The target is gamma-soluble NSF attachment protein.

Target sequence: MAAQKINEGLEHLAKAEKYLKTGFLKWKPDYDSAASEYGKAAVAFKNAKQFEQAKDACLREAVAHENNRALFHAAKAYEQAGMMLKEMQKLPEAVQLIEKASMMYLENGTPDTAAMALERAGKLIENVDPEKAVQLYQQTANVFENEERLRQAVELLGKASRLLVRGRRFDEAALSIQKEKNIYKEIENYPTCYKKTIAQVLVHLHRNDYVAAERCVRESYSIPGFSGSEDCAALEQLLEGYDQQDQDQVSEVCNSPLFKYMDNDYAKLGLSLVVPGGGIKKKSAAPQAKSEGATAPTAEEDEDEYAGGLC

Starting binder sequence: SEQLLKEILFLLEEIQDIQQEIADVLAEGDDPKNREEIADLFSYLATYEEIYADKVEKYIRELAEAQ

Computed backbone of the complex, before any changes:
Amino acid sequence: MAAQKINEGLEHLAKAEKYLKTGFLKWKPDYDSAASEYGKAAVAFKNAKQFEQAKDACLREAVAHENNRALFHAAKAYEQAGMMLKEMQKLPEAVQLIEKASMMYLENGTPDTAAMALERAGKLIENVDPEKAVQLYQQTANVFENEERLRQAVELLGKASRLLVRGRRFDEAALSIQKEKNIYKEIENYPTCYKKTIAQVLVHLHRNDYVAAERCVRESYSIPGFSGSEDCAALEQLLEGYDQQDQDQVSEVCNSPLFKYMDNDYAKLGLSLVVPGGGIKKKSAAPQAKSEGATAPTAEEDEDEYAGGLC
Amino acid sequence: SEQLLKEILFLLEEIQDIQQEIADVLAEGDDPKNREEIADLFSYLATYEEIYADKVEKYIRELAEAQ
């Protein structure tokens, strides 16, 4: 059965090569027929689990489509070659071909198809090269935004932001989350804007920038419904805990359902917050100088508690 | 409009593949380990269907204007 499918693939390759030949009665290659036979060869090799041969057939199909000036079909064939590389666990090489396909989709004037290819590439490389995945998701979001597909664009930015937070790239995460928030305001998804304000605050507090965190909350009062939301109330309690150096108050807020059921990467940020000087609980009315010897056990980090909800 | 038709046909193929993958995963039973995969597949399906519907509507409008 596998040997029979391999023979089918070889027969289609031979037919494709025959269509490319020129001679007395044939003045130029028949690229369209050759591409069709290369496509059939790729399917036969894929079904036989001969992924290297399937990839090579896809690449030959893509070149035949290019010579036929069929950019959309060439891009599709390059993307399929990338998927064969994925089956061989050659993820960086797979992404490279899918990026090539995406550029060809853009050149062809089909930006929605380009964006979908880039998102797939981001998913493929996300765990192997998170920095590359961030770039792919941000590029995807830019393509969708240019096409006025704001819901899809902001979903991709969300993926990029969570990877940036996971990698502790907090300066870049702050910028990416602000872009998400701006798009959610534009599409009038105000409840999600409140959640993005929480994410911004958590990121800025991990940057040790209380002023930026406080500014995020202050600026969010202009968002319809924020001042009456439980998000706003929780953020005010969180910042009060920081101002009073009250680790118990901060931990209580970050352990609330509102914070714990956020995307896992943000929930982890909340659970790992440590207030500078937080070993000094509830001073009698006036803050005291921090005790330099009060090294409390750190907040929980890098433990099973990271296994939160889905993205 | 020929380009639009190519995109519609591509999206139709992708939607069919996603639906088949969902069906295959569901045929394995209600396994908790598959729930994240199914959720991801439904999310992709929703995006592809939205884009497909937009392009079909545009294609139909272009056909009406050409006549």

All structures and changes in binding described here are computed predictions, not measurements.

## Round 1: positions 7 and 14

What does E7->I/E14->R do to the starting binder? Predicted affinity falls, and both mutations are dropped. On the binder's first helix, I7 still touches target F72 and T110 but cannot make glutamate's hydrogen bond to T113. Binder E14 forms a salt bridge with target R120, whereas R14 puts two positive charges together, a likely cost.

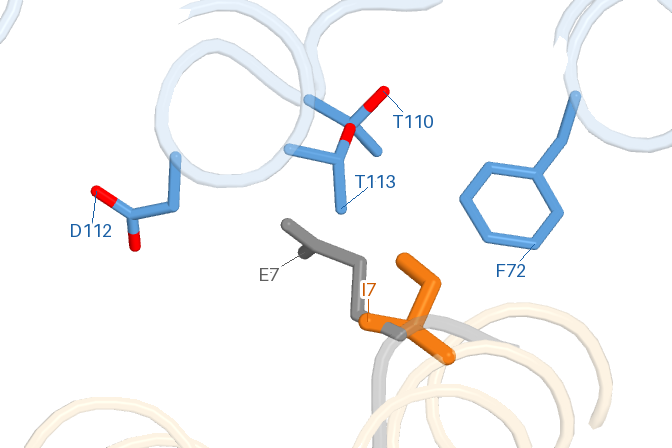
E7->I beside target F72, T110, D112 and T113, with the old side chain gray, the new one orange and target residues blue. Only one of the repeated predictions is pictured each time, with dashes for its possible hydrogen bonds; only those that persist from model to model count as bonds in the text.

## Round 2: positions 7 and 48

How does E7->Q/Y48->F fare? It ranks about level with the start and is not kept. The binder shifts, and Q7 trades glutamate's contacts for a hydrogen bond to the backbone of target G109. On the second helix, F48 still rests against target M116 but lacks the hydroxyl that bonds to R120.

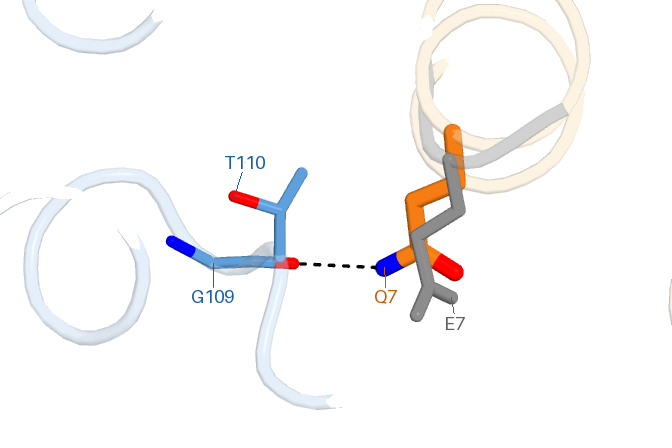
E7->Q near target G109 and T110, with the old binder overlaid on the new pose.

## Round 3: positions 3 and 10

What follows from Q3->R/F10->Y? Predicted affinity rises, making this the best design so far. R3 keeps the contact with target T110 and adds a hydrogen bond to the backbone of N108. Y10 keeps a ring against target F72 and T113, reaches M116 and hydrogen-bonds to E79. Either new bond could contribute, but the mutations arrive together.

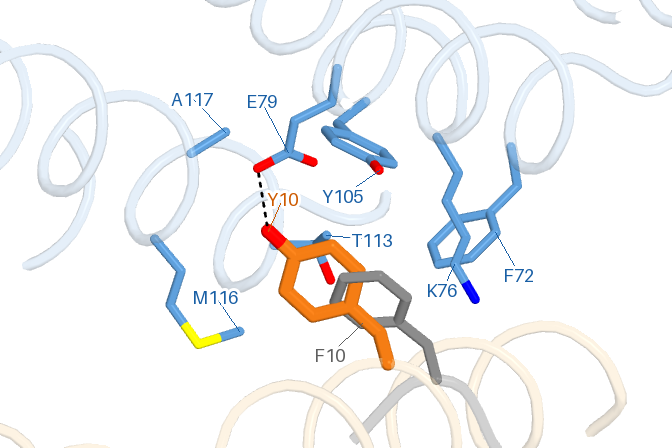
F10->Y among target residues including F72, E79, T113 and M116.

## Round 4: positions 14 and 44

Does E14->D/Y44->L make a difference? Predicted affinity hardly moves, so the round 3 design stays. In a shifted pose, the shorter D14 still pairs with target R120 and adds K76, though it sits near the negative E79. L44 touches target E119 as tyrosine does. Binder R3 loses its contacts, so gains and losses may cancel.

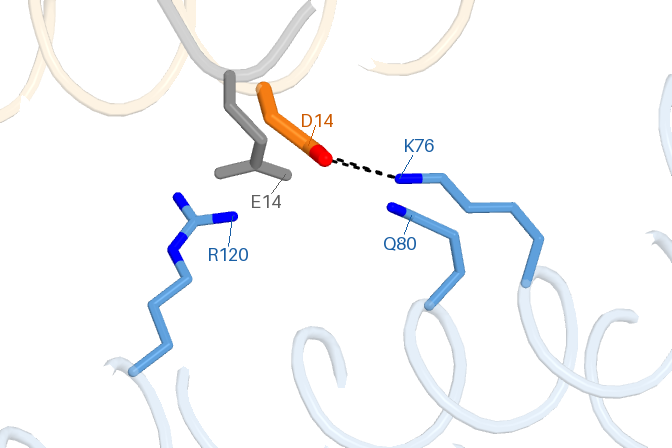
E14->D with target K76, Q80 and R120.

## Round 5: positions 10 and 54

Where does Y10->T/D54->E rank? Lower than the best design so far, and it is set aside. The small T10 keeps target F72 but gives up E79, T113 and M116, and the binder moves. E54 preserves the salt bridge to target R149, which makes position 10 the likelier cause.

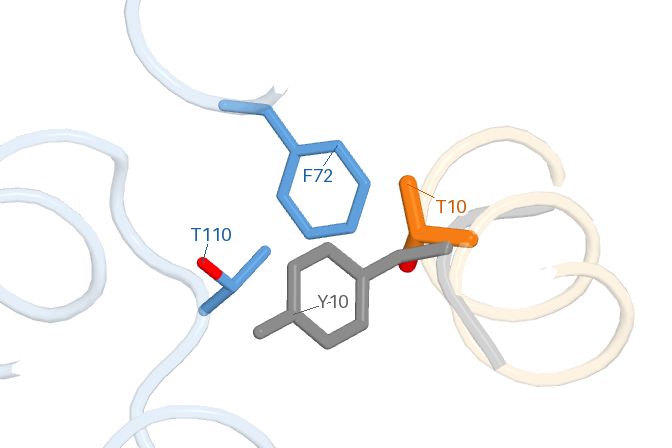
Y10->T near target F72 and T110, with the old binder overlaid on the new pose.

## Round 6: positions 3 and 10

What about two glutamines, R3->Q/Y10->Q? The ranking is essentially unchanged, and neither is adopted. Q3 only grazes target G109, while Q10, in a new pose, touches target F72 and hydrogen-bonds to N108. A ring at binder position 10 therefore seems dispensable when other contacts compensate.

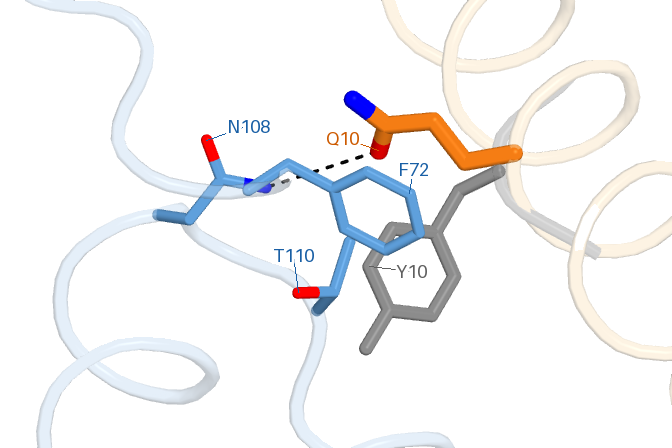
Y10->Q with target F72, N108 and T110, the old binder superimposed on the new pose.

## Round 7: positions 10 and 51

How does Y10->Q/I51->A compare? It ranks far lower and is discarded. The variant cannot be placed reliably on the target, so its contacts are unknown. In the best design so far, I51 lies against target D112, F144 and R149, a space alanine would fill poorly. Because round 6 tolerates Q10, suspicion falls on A51, although it is not tested alone.

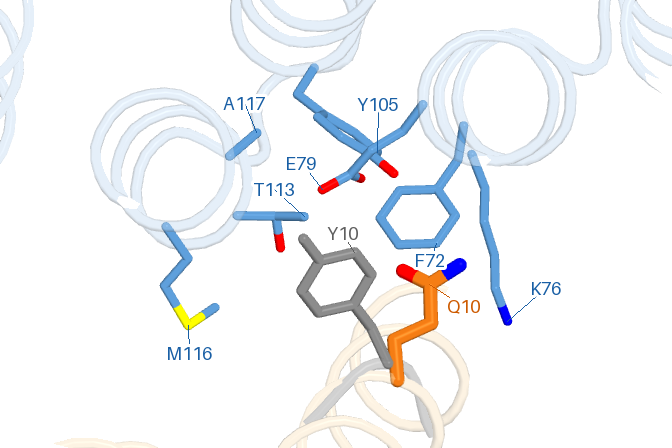
Y10->Q laid onto the earlier design's pose, near target F72, E79, T113 and M116.

## Round 8: positions 7 and 14

What is the effect of E7->F/E14->Q? Predicted affinity falls sharply, and the pair is rejected. No dependable binding arrangement emerges. Phenylalanine cannot reproduce E7's hydrogen bonds to target T113, and neutral glutamine cannot form E14's salt bridge to target R120. Together with round 1, this may mean that hydrophobic residues suit position 7 poorly, but both rounds also alter position 14.

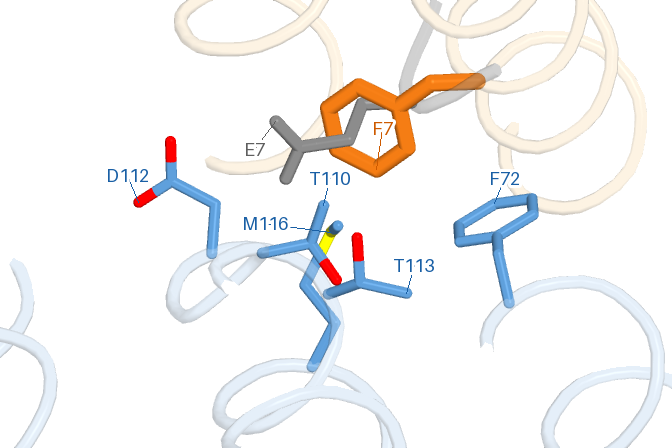
E7->F with target F72, T110, D112, T113 and M116.

## Round 9: positions 41 and 55

What comes of L41->M/K55->E? The design ranks about the same, so nothing carries forward. L41 only brushes target K123, and M41 finds no lasting partner. K55 pairs with target D112 but also sits near the positive R149, while E55 engages neither as the binder shifts. Removing an attraction and a repulsion together may even out.

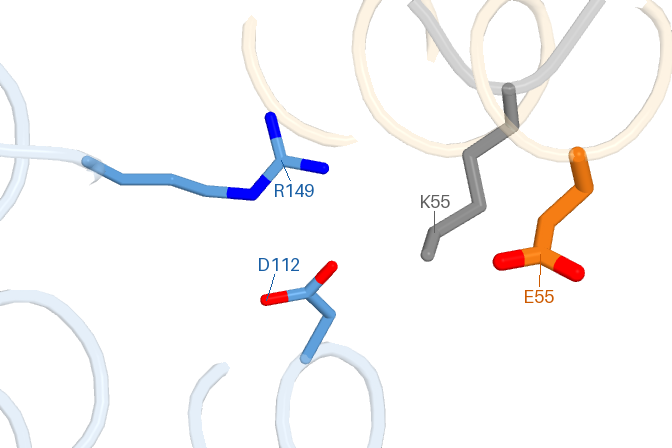
K55->E beside target D112 and R149.

## Round 10: positions 6 and 51

Is K6->N/I51->R expected to help or hurt? It is expected to hurt, and the round 3 design stands. N6 retains target F72 but loses H73. R51 leaves target D112, F144 and R149 for M116, and binder T47, E50 and D54 lose their polar links to the target. A long, positive side chain near target R149 plausibly unsettles this stretch of helix.

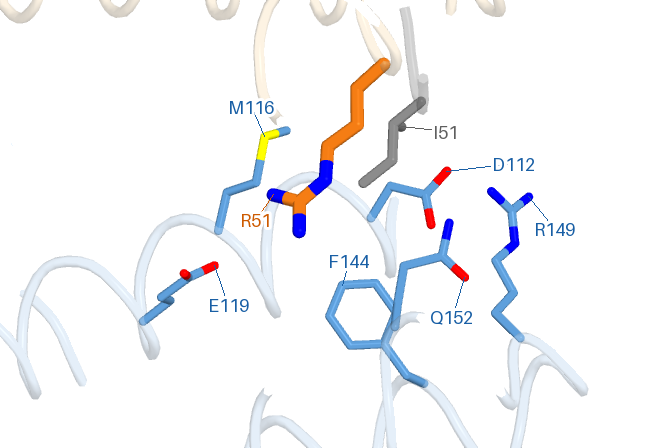
I51->R among target residues including D112, M116, F144 and R149.

## Round 11: positions 11 and 48

What happens with L11->T/Y48->F? The variant ranks higher and becomes the best design so far. T11 gives up leucine's contact with target M116, while F48 touches both M116 and T113. The binder settles differently, with its Y10 reaching target T110 and its E13 bonding to target H73. Since F48 brings no net gain in round 2, the benefit may depend on its partner mutation, perhaps through the room a smaller residue 11 leaves.

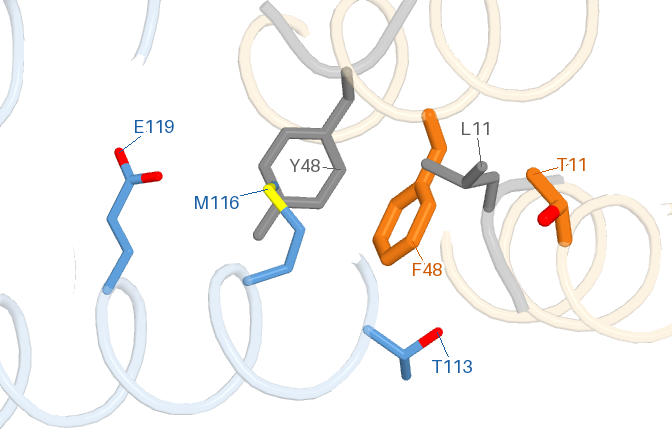
Y48->F and L11->T with target T113, M116 and E119.

## Round 12: positions 36 and 50

How does the design respond to E36->M/E50->R? Predicted affinity is lower, so both glutamates stay. M36 loses the salt bridge to target K123, and R50 makes only glancing contact with target Q152, where E50 forms a hydrogen bond. Either lost interaction could explain the drop.

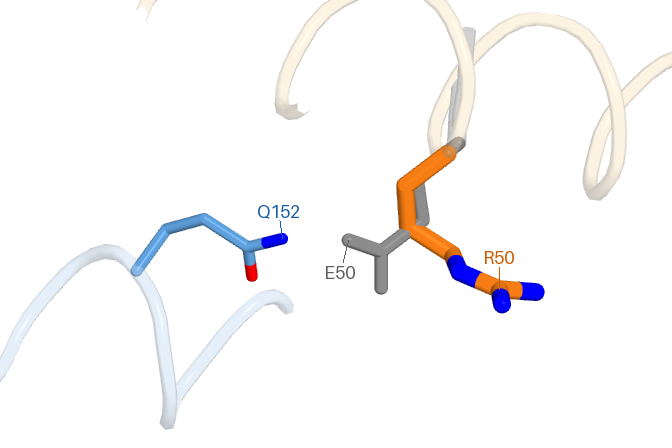
E50->R beside target Q152.

## Round 13: positions 14 and 47

Which way does E14->M/T47->K move the prediction? Predicted affinity rises, and both mutations are carried forward. Since round 11, E14 pairs with target K76 but lies near the negative E79. M14 sheds both charge interactions and nestles against target F72, K76 and T113. K47 keeps threonine's contact with target M116 and adds salt bridges to E119 and E155, despite the nearby K159. Both changes look chemically useful, and their shares cannot be separated.

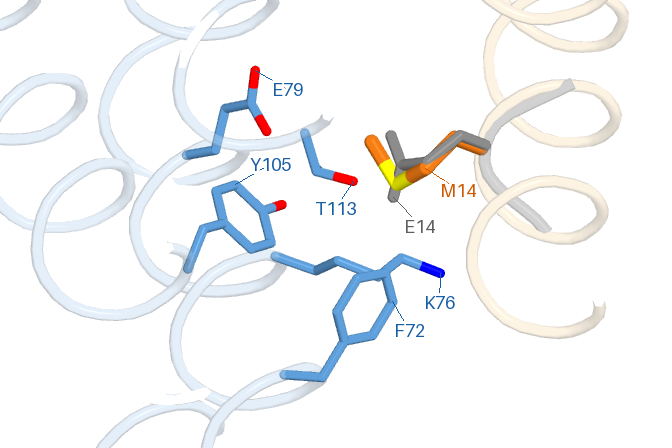
E14->M with target F72, K76, E79, Y105 and T113.

## Round 14: positions 14 and 40

Does M14->H/D40->W alter the ranking? Not appreciably, and the round 13 design remains. H14 keeps target F72 and T113, exchanging the K76 contact for a hydrogen bond to Y105. The larger W40 touches target R120 as well as K123, but binder E36 loses its salt bridge to that lysine. These trades appear to balance.

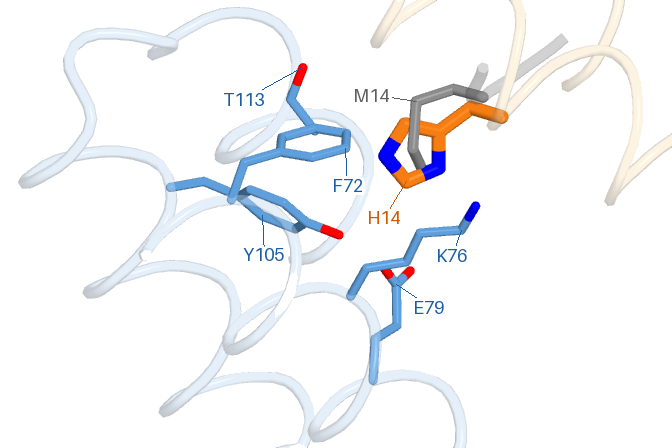
M14->H among target F72, K76, E79, Y105 and T113.

## Round 15: positions 21 and 37

What does E21->I/E37->D bring? A large fall in predicted affinity, so neither is retained. I21 cannot replace glutamate's salt bridge to target R120. D37 keeps its charge yet loses target K86, perhaps because aspartate is one carbon shorter. The binder also moves, pulling its Y10 away from target F72 and T110, which suggests that one or both bridges help hold the pose.

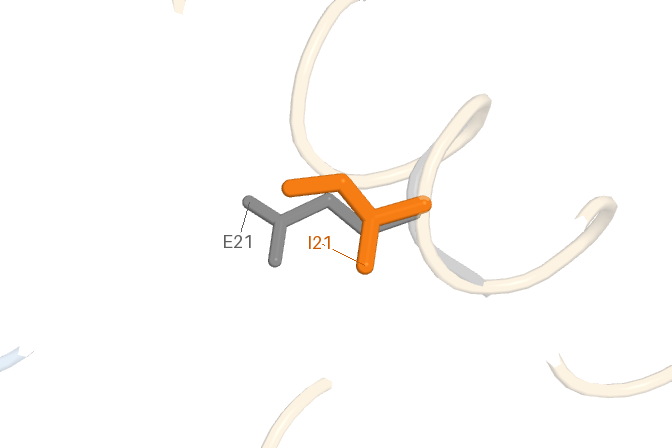
E21->I, with the old binder overlaid on the new pose and no target residue near enough to draw.

## Round 16: positions 37 and 47

How does E37->K/K47->Q turn out? It ranks lower than the best design so far and is dropped. Reversing the charge at position 37 removes the salt bridge to target K86. Q47 hydrogen-bonds to target E119 and touches Q152, but lacks lysine's ionic pairing with E119 and E155. The pose changes too, and poorer charge matching is a reasonable explanation.

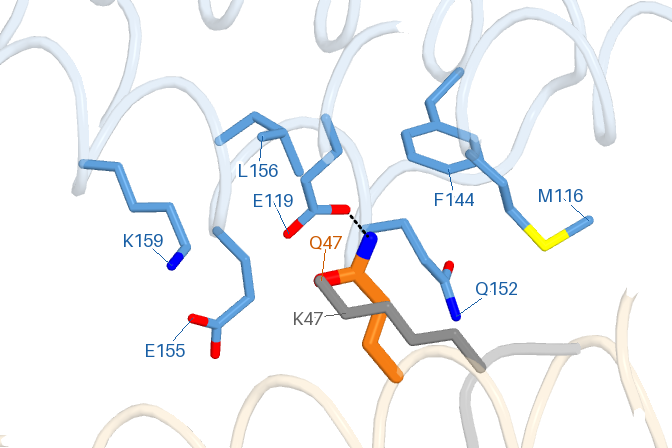
K47->Q near target residues including E119, Q152, E155 and K159.

## What this target wants

The best design overall comes from round 13. It carries Q3->R/F10->Y/L11->T/E14->M/T47->K/Y48->F, ranks far higher than the start and has a confidently predicted interface.

Final binder sequence: SERLLKEILYTLEMIQDIQQEIADVLAEGDDPKNREEIADLFSYLAKFEEIYADKVEKYIRELAEAQ

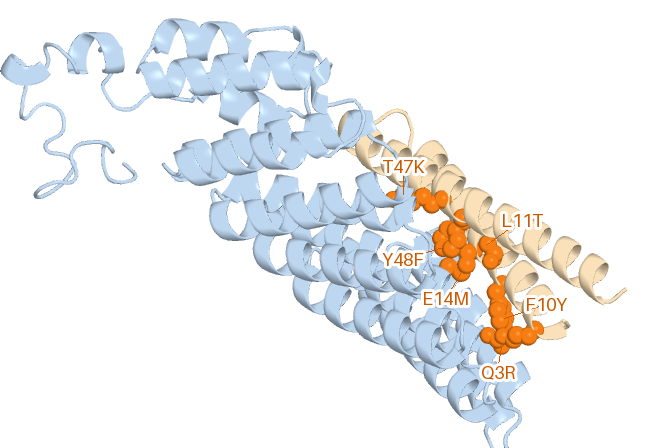
The final complex, with the target pale blue, the binder pale orange and side chains that differ from the start as orange spheres.

On the binder's first helix, the predictions favor side chains that cover the surface around target F72, here Y10 and M14, although glutamine at 10 and histidine at 14 are tolerated in the pairs tried. Around them, R3 bonds to the target backbone at N108 and G109, while E13 and D17 pair with target K76. On the second helix, they favor Y44 and F48 against target M116, and a substantial hydrophobic residue, I51, beside target D112 and R149.

The predictions also favor matched charges around this core. Binder E21, E36, E37, E50 and D54 meet target R120, K123, K86, R151 and R149, respectively, and binder K47 reaches target E119 and E155.

They disfavor removing the glutamates at 21, 36, 37 and 50, placing alanine or arginine at 51 or threonine at 10, and possibly making position 7 hydrophobic. Because every round changes two residues, each single-position preference remains an inference.